# Nanobody substitutions against a bacterial cytoplasmic protein

Target, a bacterial cytoplasmic protein: MNVGVARVSLRLPENMSLKGKRQVLKSITGRVRSRFDVAVAEVDDNDAWQLATIGVCTISNDKRHSNQVLSRVIDFIVNGHFDAEILDYNIEIIDV

Starting nanobody, numbered sequentially along the chain: QVQLVQSGGGLVQAGGSLRLSCAASVRDFRSYLLGWYRQAPGKQRELVADIAAFGKPRYADSGKGRFTISRDNAKNTVYLQMNRLKPEDTAVYYCHAVNVFNRPDSAWGQGTQVTVSS

Folding the sequences together gives this model.
């Protein structure tokens, strides 16, 4: 069995308030959680310079399935018209 | 920690072109947001362009349409191609790198003078 892990770095608008940042991140994580069979959370508390990191994980017996699920999550974030921009992401499939 | 070494720059006539280069000494170059900034005498350092591993480059209005940022991940290098240079582009140009997953891992290049004569 495997665990798929995605880490997603986001850039938020420079003029966004802390409250606005929290609302955007809650919207992203909430919509991801509702559409995909994954765990998702914000995984840093650095509010300075409008950066955020989201962690996403799933578990399965099929590495291709785990990679496909996480790739669809990335595509969903890219296409979801959120007030945030992906700077980088990585996907790692870990045998457990 | 990331370290940056710049090359390029110099004196050029108005309408000319220059290409700036900035090489990084890091293992995971992809994880860095890379940028070019400039500082003219008596002015604050301002963004010119930046580029991450994902998405489109971002450009400041002052150089939009004339400047192109690019990255070569195989050479750990970021470039700024500057075309149709104007005397107003005269400044010291700095490259900047920040790890998007670990922001204290950041650095500035040493700076390179760009002088555009009329």
């Amino acid at each position: 069995m495997n665990v798929g892990v995605a880490r997603v770095s986001l850039r938020l608008p420079e003029n966004m308030s802390l409250k606005g940042k929290r609302q955007v991140l809650k919207s992203i994580t909430g919509r991801v959680r509702s559409r995909f069979d994954v765990a998702v959370a914000e995984v840093d508390d650095n509010d300075a310079w409008q950066l955020a990191t989201i962690g996403v994980c799933t578990i399965s017996n099929d590495k291709r399935h785990s990679n496909q699920v996480l790739s669809r999550v990335i595509d969903f974030i890219v296409n979801g018209h959120f007030d945030a921009e992906i700077l980088d992401y990585n996907i790692e499939i870990i045998d457990v | 920690q990331v370290q940056l070494v710049q090359s390029g720059g110099g004196l050029v006539q108005a309408g000319g072109s220059l290409r700036l280069s900035c090489a990084a000494s890091v293992r995971d170059f992809r994880s860095y947001l890379l940028g070019w900034y400039r500082q003219a005498p008596g002015k604050q350092r301002e963004l010119v362009a930046d580029i991450a591993a994902f998405g489109k480059p971002r450009y400041a209005d002052s150089g939009k349409g004339r400047f192109t940022i690019s990255r070569d991940n195989a050479k750990n290098t970021v470039y700024l191609q500057m075309n149709r240079l104007k005397p107003e582009d005269t400044a010291v140009y700095y490259c900047h790198a920040v790890n998007v997953f670990n922001r204290p891992d950041s650095a500035w290049g040493q700076g390179t003078q760009v002088t555009v004569s009329s």

All structures and binding outcomes here come from computation, and none has been measured.

## Aspartate 50 to arginine, alanine 53 to serine

Both substitutions fall in the binder's CDR2, where Asp50 forms a salt bridge with target Arg11, and Ala53 contacts target Asp88 and shares a backbone hydrogen bond with Leu87. Computed binding goes down sharply, and the mutant has no reliable placement. Charge reversal opposite Arg11 is a likely cause, although the substitutions are not separated. The starting design remains the parent sequence.

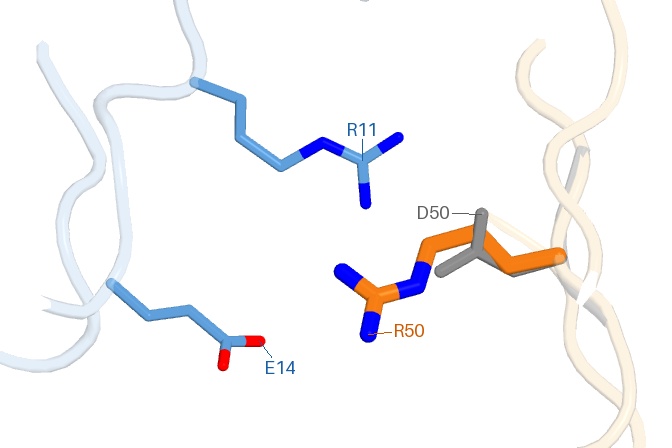
Aspartate 50 to arginine, overlaid on the parent's pose near target Arg11 and Glu14, with the old side chain gray, the new one orange and target residues blue. Here and below, any dashes link polar atoms that lie close in one sampled model; only those that persist from model to model count as bonds in the text.

## Arginine 58 to glutamate, arginine 103 to tryptophan

The binder's Arg58 (CDR2) lies against target Arg11, despite their like charges, and forms a salt bridge with Glu14. Its Arg103 (CDR3) hydrogen-bonds to target Asn46 and touches Leu51. The predicted loss is large, with no dependable binding geometry. Glutamate may repel Glu14, and tryptophan cannot reproduce arginine's polar contacts.

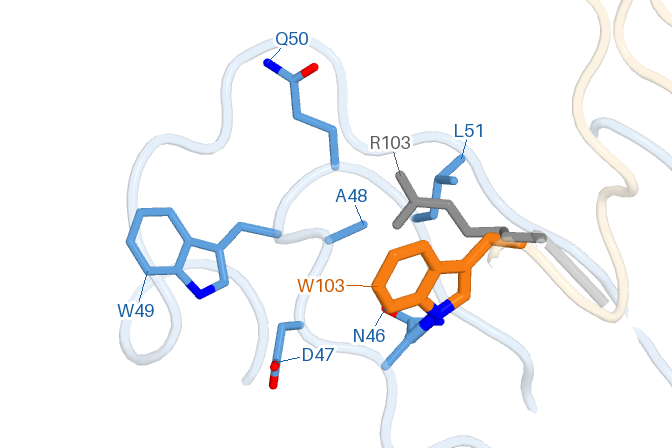
Arginine 103 to tryptophan beside target Asn46 through Leu51.

## Serine 31 to arginine, arginine 58 to glycine

In CDR1, binder Ser31 only grazes target Asp88, while binder Arg58 engages target Arg11 and Glu14. Computed binding falls steeply, leaving the pose uncertain. Glycine removes the entire side chain at 58, which could outweigh any attraction between the new arginine and Asp88.

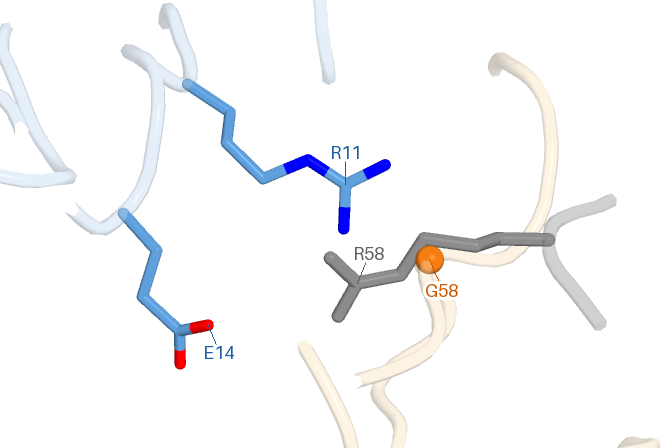
Arginine 58 to glycine near target Arg11 and Glu14.

## Alanine 52 to leucine, valine 100 to serine

Binder Ala52 (CDR2) and Val100 (CDR3) both rest against target Leu87. Val100 also contacts target Ser9 and makes a backbone hydrogen bond to it. This pair brings a large predicted loss and no trustworthy complex. Leucine may crowd Leu87, or serine may give up useful nonpolar contact.

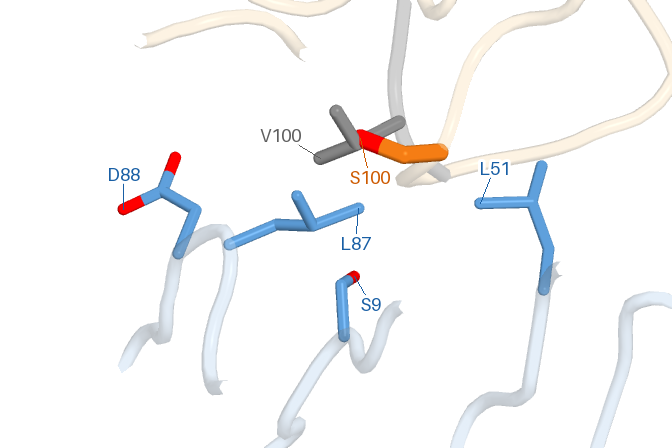
Valine 100 to serine among target Ser9, Leu51, Leu87 and Asp88.

## Serine 31 to histidine

The binder's short Ser31 side chain makes only marginal contact with target Asp88. With histidine, computed binding goes up. His31 hydrogen-bonds to Asp88, probably because its ring carries a donor farther toward the carboxylate, and binder Phe101 adds a contact with target Tyr89. This mutant becomes the parent sequence.

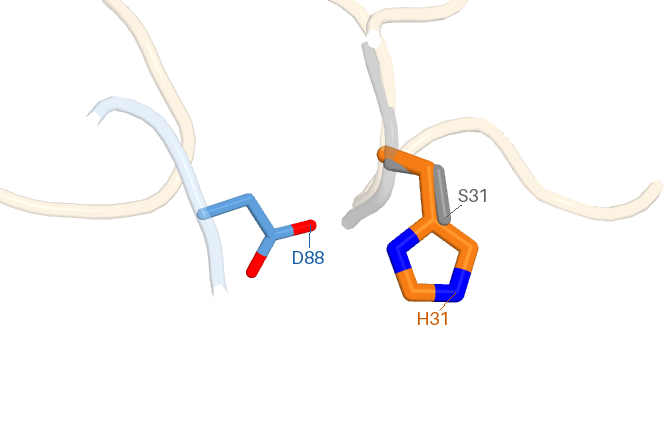
Serine 31 to histidine beside target Asp88.

## Phenylalanine 54 to tryptophan, arginine 58 to lysine

Binder Phe54 (CDR2) sits against target Val78, Ile86 and Tyr89, with its backbone hydrogen-bonded to Leu87. Binder Arg58 lies along target Arg11. The result is a large predicted loss, without a settled pose. Although both substitutions are conservative, tryptophan may overfill the hydrophobic site, and lysine lacks the flat guanidinium group that lets arginines stack.

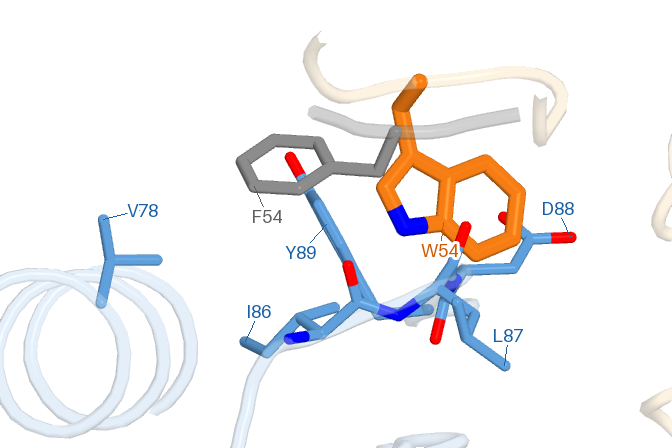
Phenylalanine 54 to tryptophan, overlaid on the parent's pose near target Val78 and Ile86 through Tyr89.

## Glycine 55 to alanine, lysine 56 to proline

Neither of these binder CDR2 residues has a consistent target contact. Replacing them yields a predicted gain. Ala55 meets target Glu85 and Leu87, and Pro56 brushes target Arg11 and Glu85, while binder Val100 loses contact with Leu87. The added methyl group, a stiffer loop, or both may be responsible. Both substitutions enter the parent sequence.

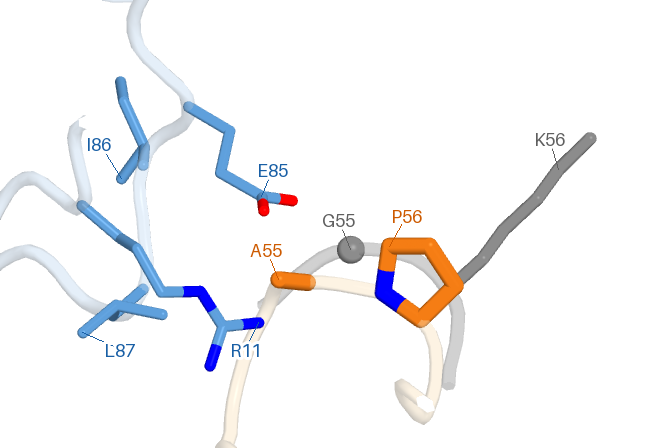
Glycine 55 to alanine and lysine 56 to proline near target Arg11 and Glu85 through Leu87.

## Arginine 58 to aspartate, arginine 103 to lysine

Binder Arg58 still lies against target Arg11. In this parent, binder Arg103 forms a salt bridge with target Asp44, touches Leu51 and approaches the like-charged Lys21. Computed binding drops heavily, and no credible pose emerges. An acid opposite Arg11 does not rescue the pair, suggesting that arginine's reach and shape matter at one or both positions.

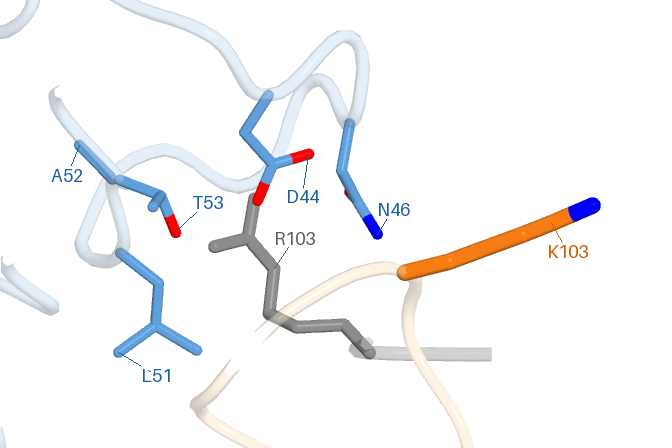
Arginine 103 to lysine, overlaid on the parent's pose near target Asp44, Asn46 and Leu51 through Thr53.

## Histidine 31 to tyrosine, arginine 58 to glutamate

Binder His31 hydrogen-bonds to target Asp88, and binder Arg58 contacts target Arg11. A large predicted loss follows, with the placement unresolved. Tyrosine may be too long to preserve the hydrogen bond, but the recurring losses in mutants lacking Arg58 make that position the stronger suspect.

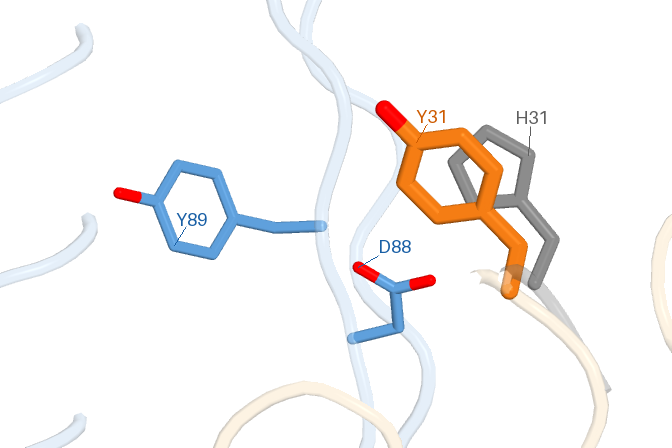
Histidine 31 to tyrosine, overlaid on the parent's pose beside target Asp88 and Tyr89.

## Aspartate 50 to alanine, phenylalanine 54 to glycine

Binder Asp50 pairs with target Arg11, and binder Phe54 covers target Val78, Ile86 and Tyr89. Computed binding goes far down, and the nanobody finds no reliable position. The mutant gives up a salt bridge and a hydrophobic anchor together, and either could explain the outcome.

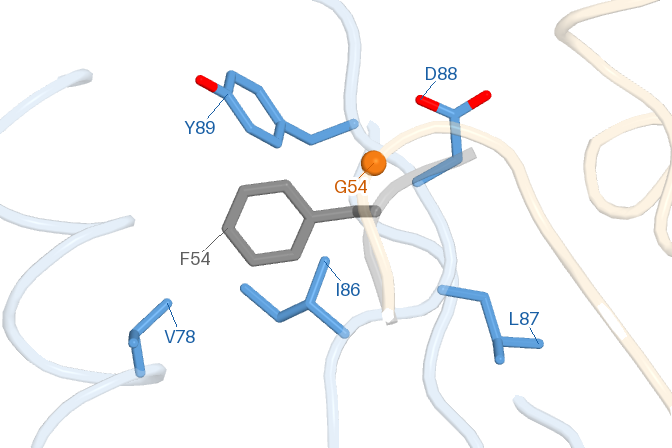
Phenylalanine 54 to glycine, overlaid on the parent's pose near target Val78 and Ile86 through Tyr89.

## Alanine 52 to leucine, alanine 55 to tyrosine

Both binder alanines touch target Leu87, and Ala55 also touches target Glu85. Enlarging them produces a severe predicted loss and an uncertain complex. CDR2 probably runs too close to this target strand to accommodate so much bulk, though neither substitution is isolated.

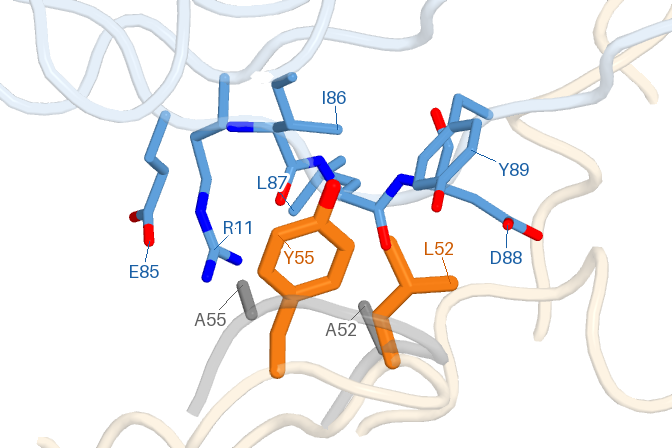
Alanine 52 to leucine and alanine 55 to tyrosine, overlaid on the parent's pose near target Arg11 and Glu85 through Tyr89.

## Alanine 55 to valine

The methyl group of binder Ala55 lies against target Glu85 and Leu87. With valine, computed binding goes down. Both contacts persist, and others appear: binder Phe54 touches Leu87, Val100 makes a backbone hydrogen bond to target Ser9, and Arg103 bonds to the backbone of target Leu51. The contacts do not explain the loss, though a branched side chain may strain the loop. The parent sequence keeps alanine.

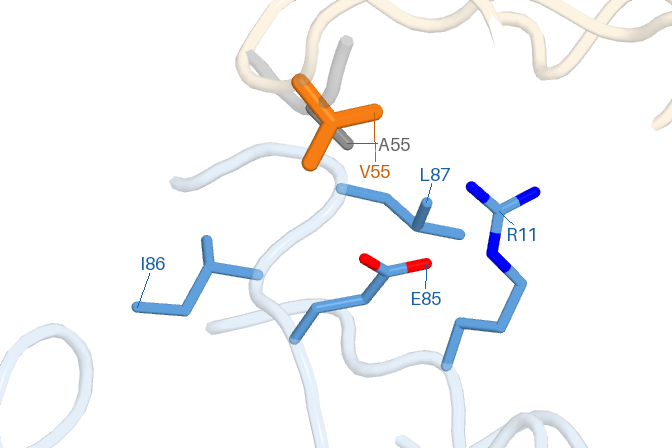
Alanine 55 to valine near target Arg11 and Glu85 through Leu87.

## Tyrosine 32 to phenylalanine, alanine 53 to serine

Binder Tyr32 (CDR1) has no regular target contact, whereas binder Ala53 rests on target Asp88. The mutant shows a predicted gain. Phe32 likewise makes no lasting contact, Ser53 lightly touches target Leu87 and Asp88, and binder Ala55 gains a backbone hydrogen bond with Leu87. A small loop adjustment may be responsible, and both substitutions are carried forward. Serine's acceptability here also points to arginine at 50 as the problem in the first mutant.

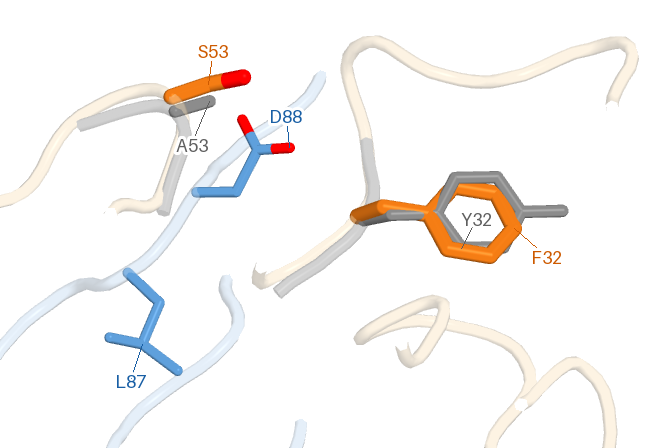
Tyrosine 32 to phenylalanine and alanine 53 to serine, with target Leu87 and Asp88.

## Arginine 58 to serine, valine 100 to glycine

Binder Arg58 contacts target Arg11, and binder Val100 contacts target Ser9. Computed binding declines sharply, with no well-defined pose. Both substitutions remove contact surface, and glycine may also loosen CDR3.

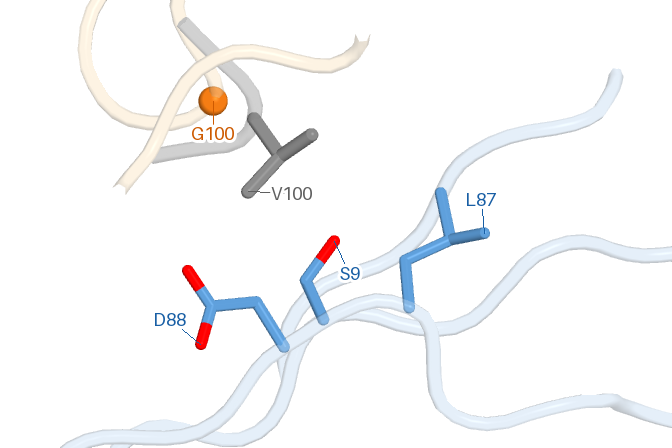
Valine 100 to glycine, overlaid on the parent's pose near target Ser9, Leu87 and Asp88.

## Phenylalanine 101 to leucine

Binder Phe101 (CDR3) spans target Arg7, Val8, Ser9, Thr53, Asp88 and Tyr89. Leucine gives a predicted loss. It retains contact with Arg7, Asp88 and Tyr89 but no longer covers Val8, Ser9 or Thr53. Binder Leu101 and Val100 gain backbone hydrogen bonds to target Arg7 and Ser9, respectively, while binder Ala55 loses its bond with Leu87. The broad, flat ring probably fits across these strands better, and it is retained.

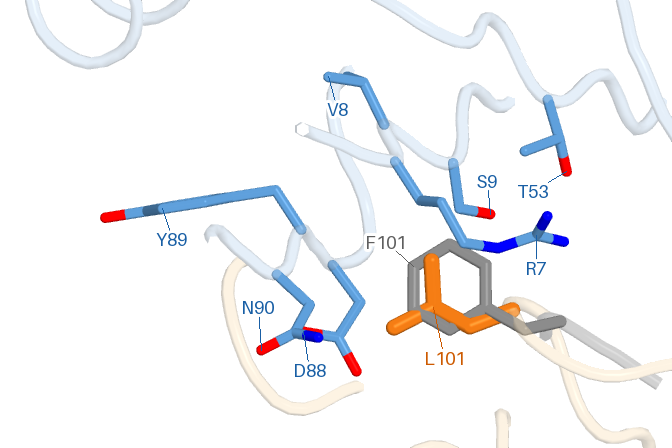
Phenylalanine 101 to leucine near target Arg7 through Ser9, Thr53 and Asp88 through Asn90.

## Valine 98 to isoleucine, proline 104 to arginine

Neither of these binder CDR3 residues makes sustained contact with the target. Computed binding goes up when both are replaced. The new side chains also stay clear of the interface, but binder Arg103 gains a hydrogen bond to the backbone of target Leu51. The effect is presumably indirect, perhaps through loop shape, and both substitutions are kept.

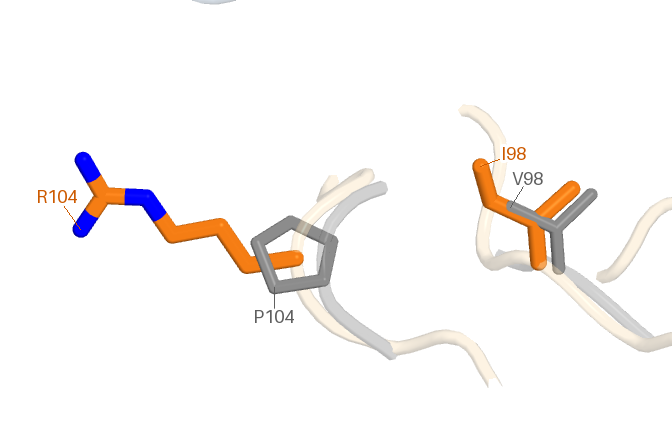
Valine 98 to isoleucine and proline 104 to arginine, with no target residue close enough to be drawn.

## Final design and interface requirements

The best design carries His31, Phe32, Ser53, Ala55, Pro56, Ile98 and Arg104. It shows a large predicted gain over the starting nanobody, with a confidently modelled interface.

Final sequence: QVQLVQSGGGLVQAGGSLRLSCAASVRDFRHFLLGWYRQAPGKQRELVADIASFAPPRYADSGKGRFTISRDNAKNTVYLQMNRLKPEDTAVYYCHAINVFNRRDSAWGQGTQVTVSS

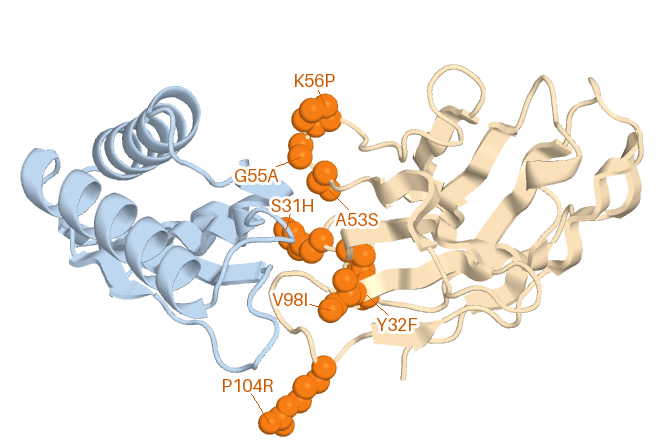
The final complex, with the target pale blue, the binder pale orange and side chains that differ from the start as orange spheres.

The predictions favor a CDR2 that hugs the target strand around Leu87, hydrogen-bonding through the backbones of binder residues 54 and 55, with small side chains at 52, 53 and 55. They also favor two binder phenylalanines: Phe54 against target Val78, Ile86 and Tyr89, and Phe101 across the strands bearing Arg7, Thr53 and Asp88. Beside it, binder Val100 covers target Ser9.

The preferred polar partners are binder His31 for target Asp88, binder Asp50 for target Arg11, and binder Arg58 for target Arg11 and Glu14. Binder Arg103 forms a salt bridge with target Asp44 and hydrogen-bonds to Asn46, Thr53 and the backbone of Leu51 and Ala52.

Single substitutions support histidine at 31, alanine over valine at 55 and phenylalanine over leucine at 101; the other preferences rest on contacts and paired changes. The predictions argue against adding bulk at 52 or 55, resizing Phe54, shrinking Val100, removing the acid at 50, or replacing Arg103 or Arg58. Every mutant lacking Arg58 suffers a large predicted loss, so its closeness to the like-charged target Arg11 is a poor reason to remove it.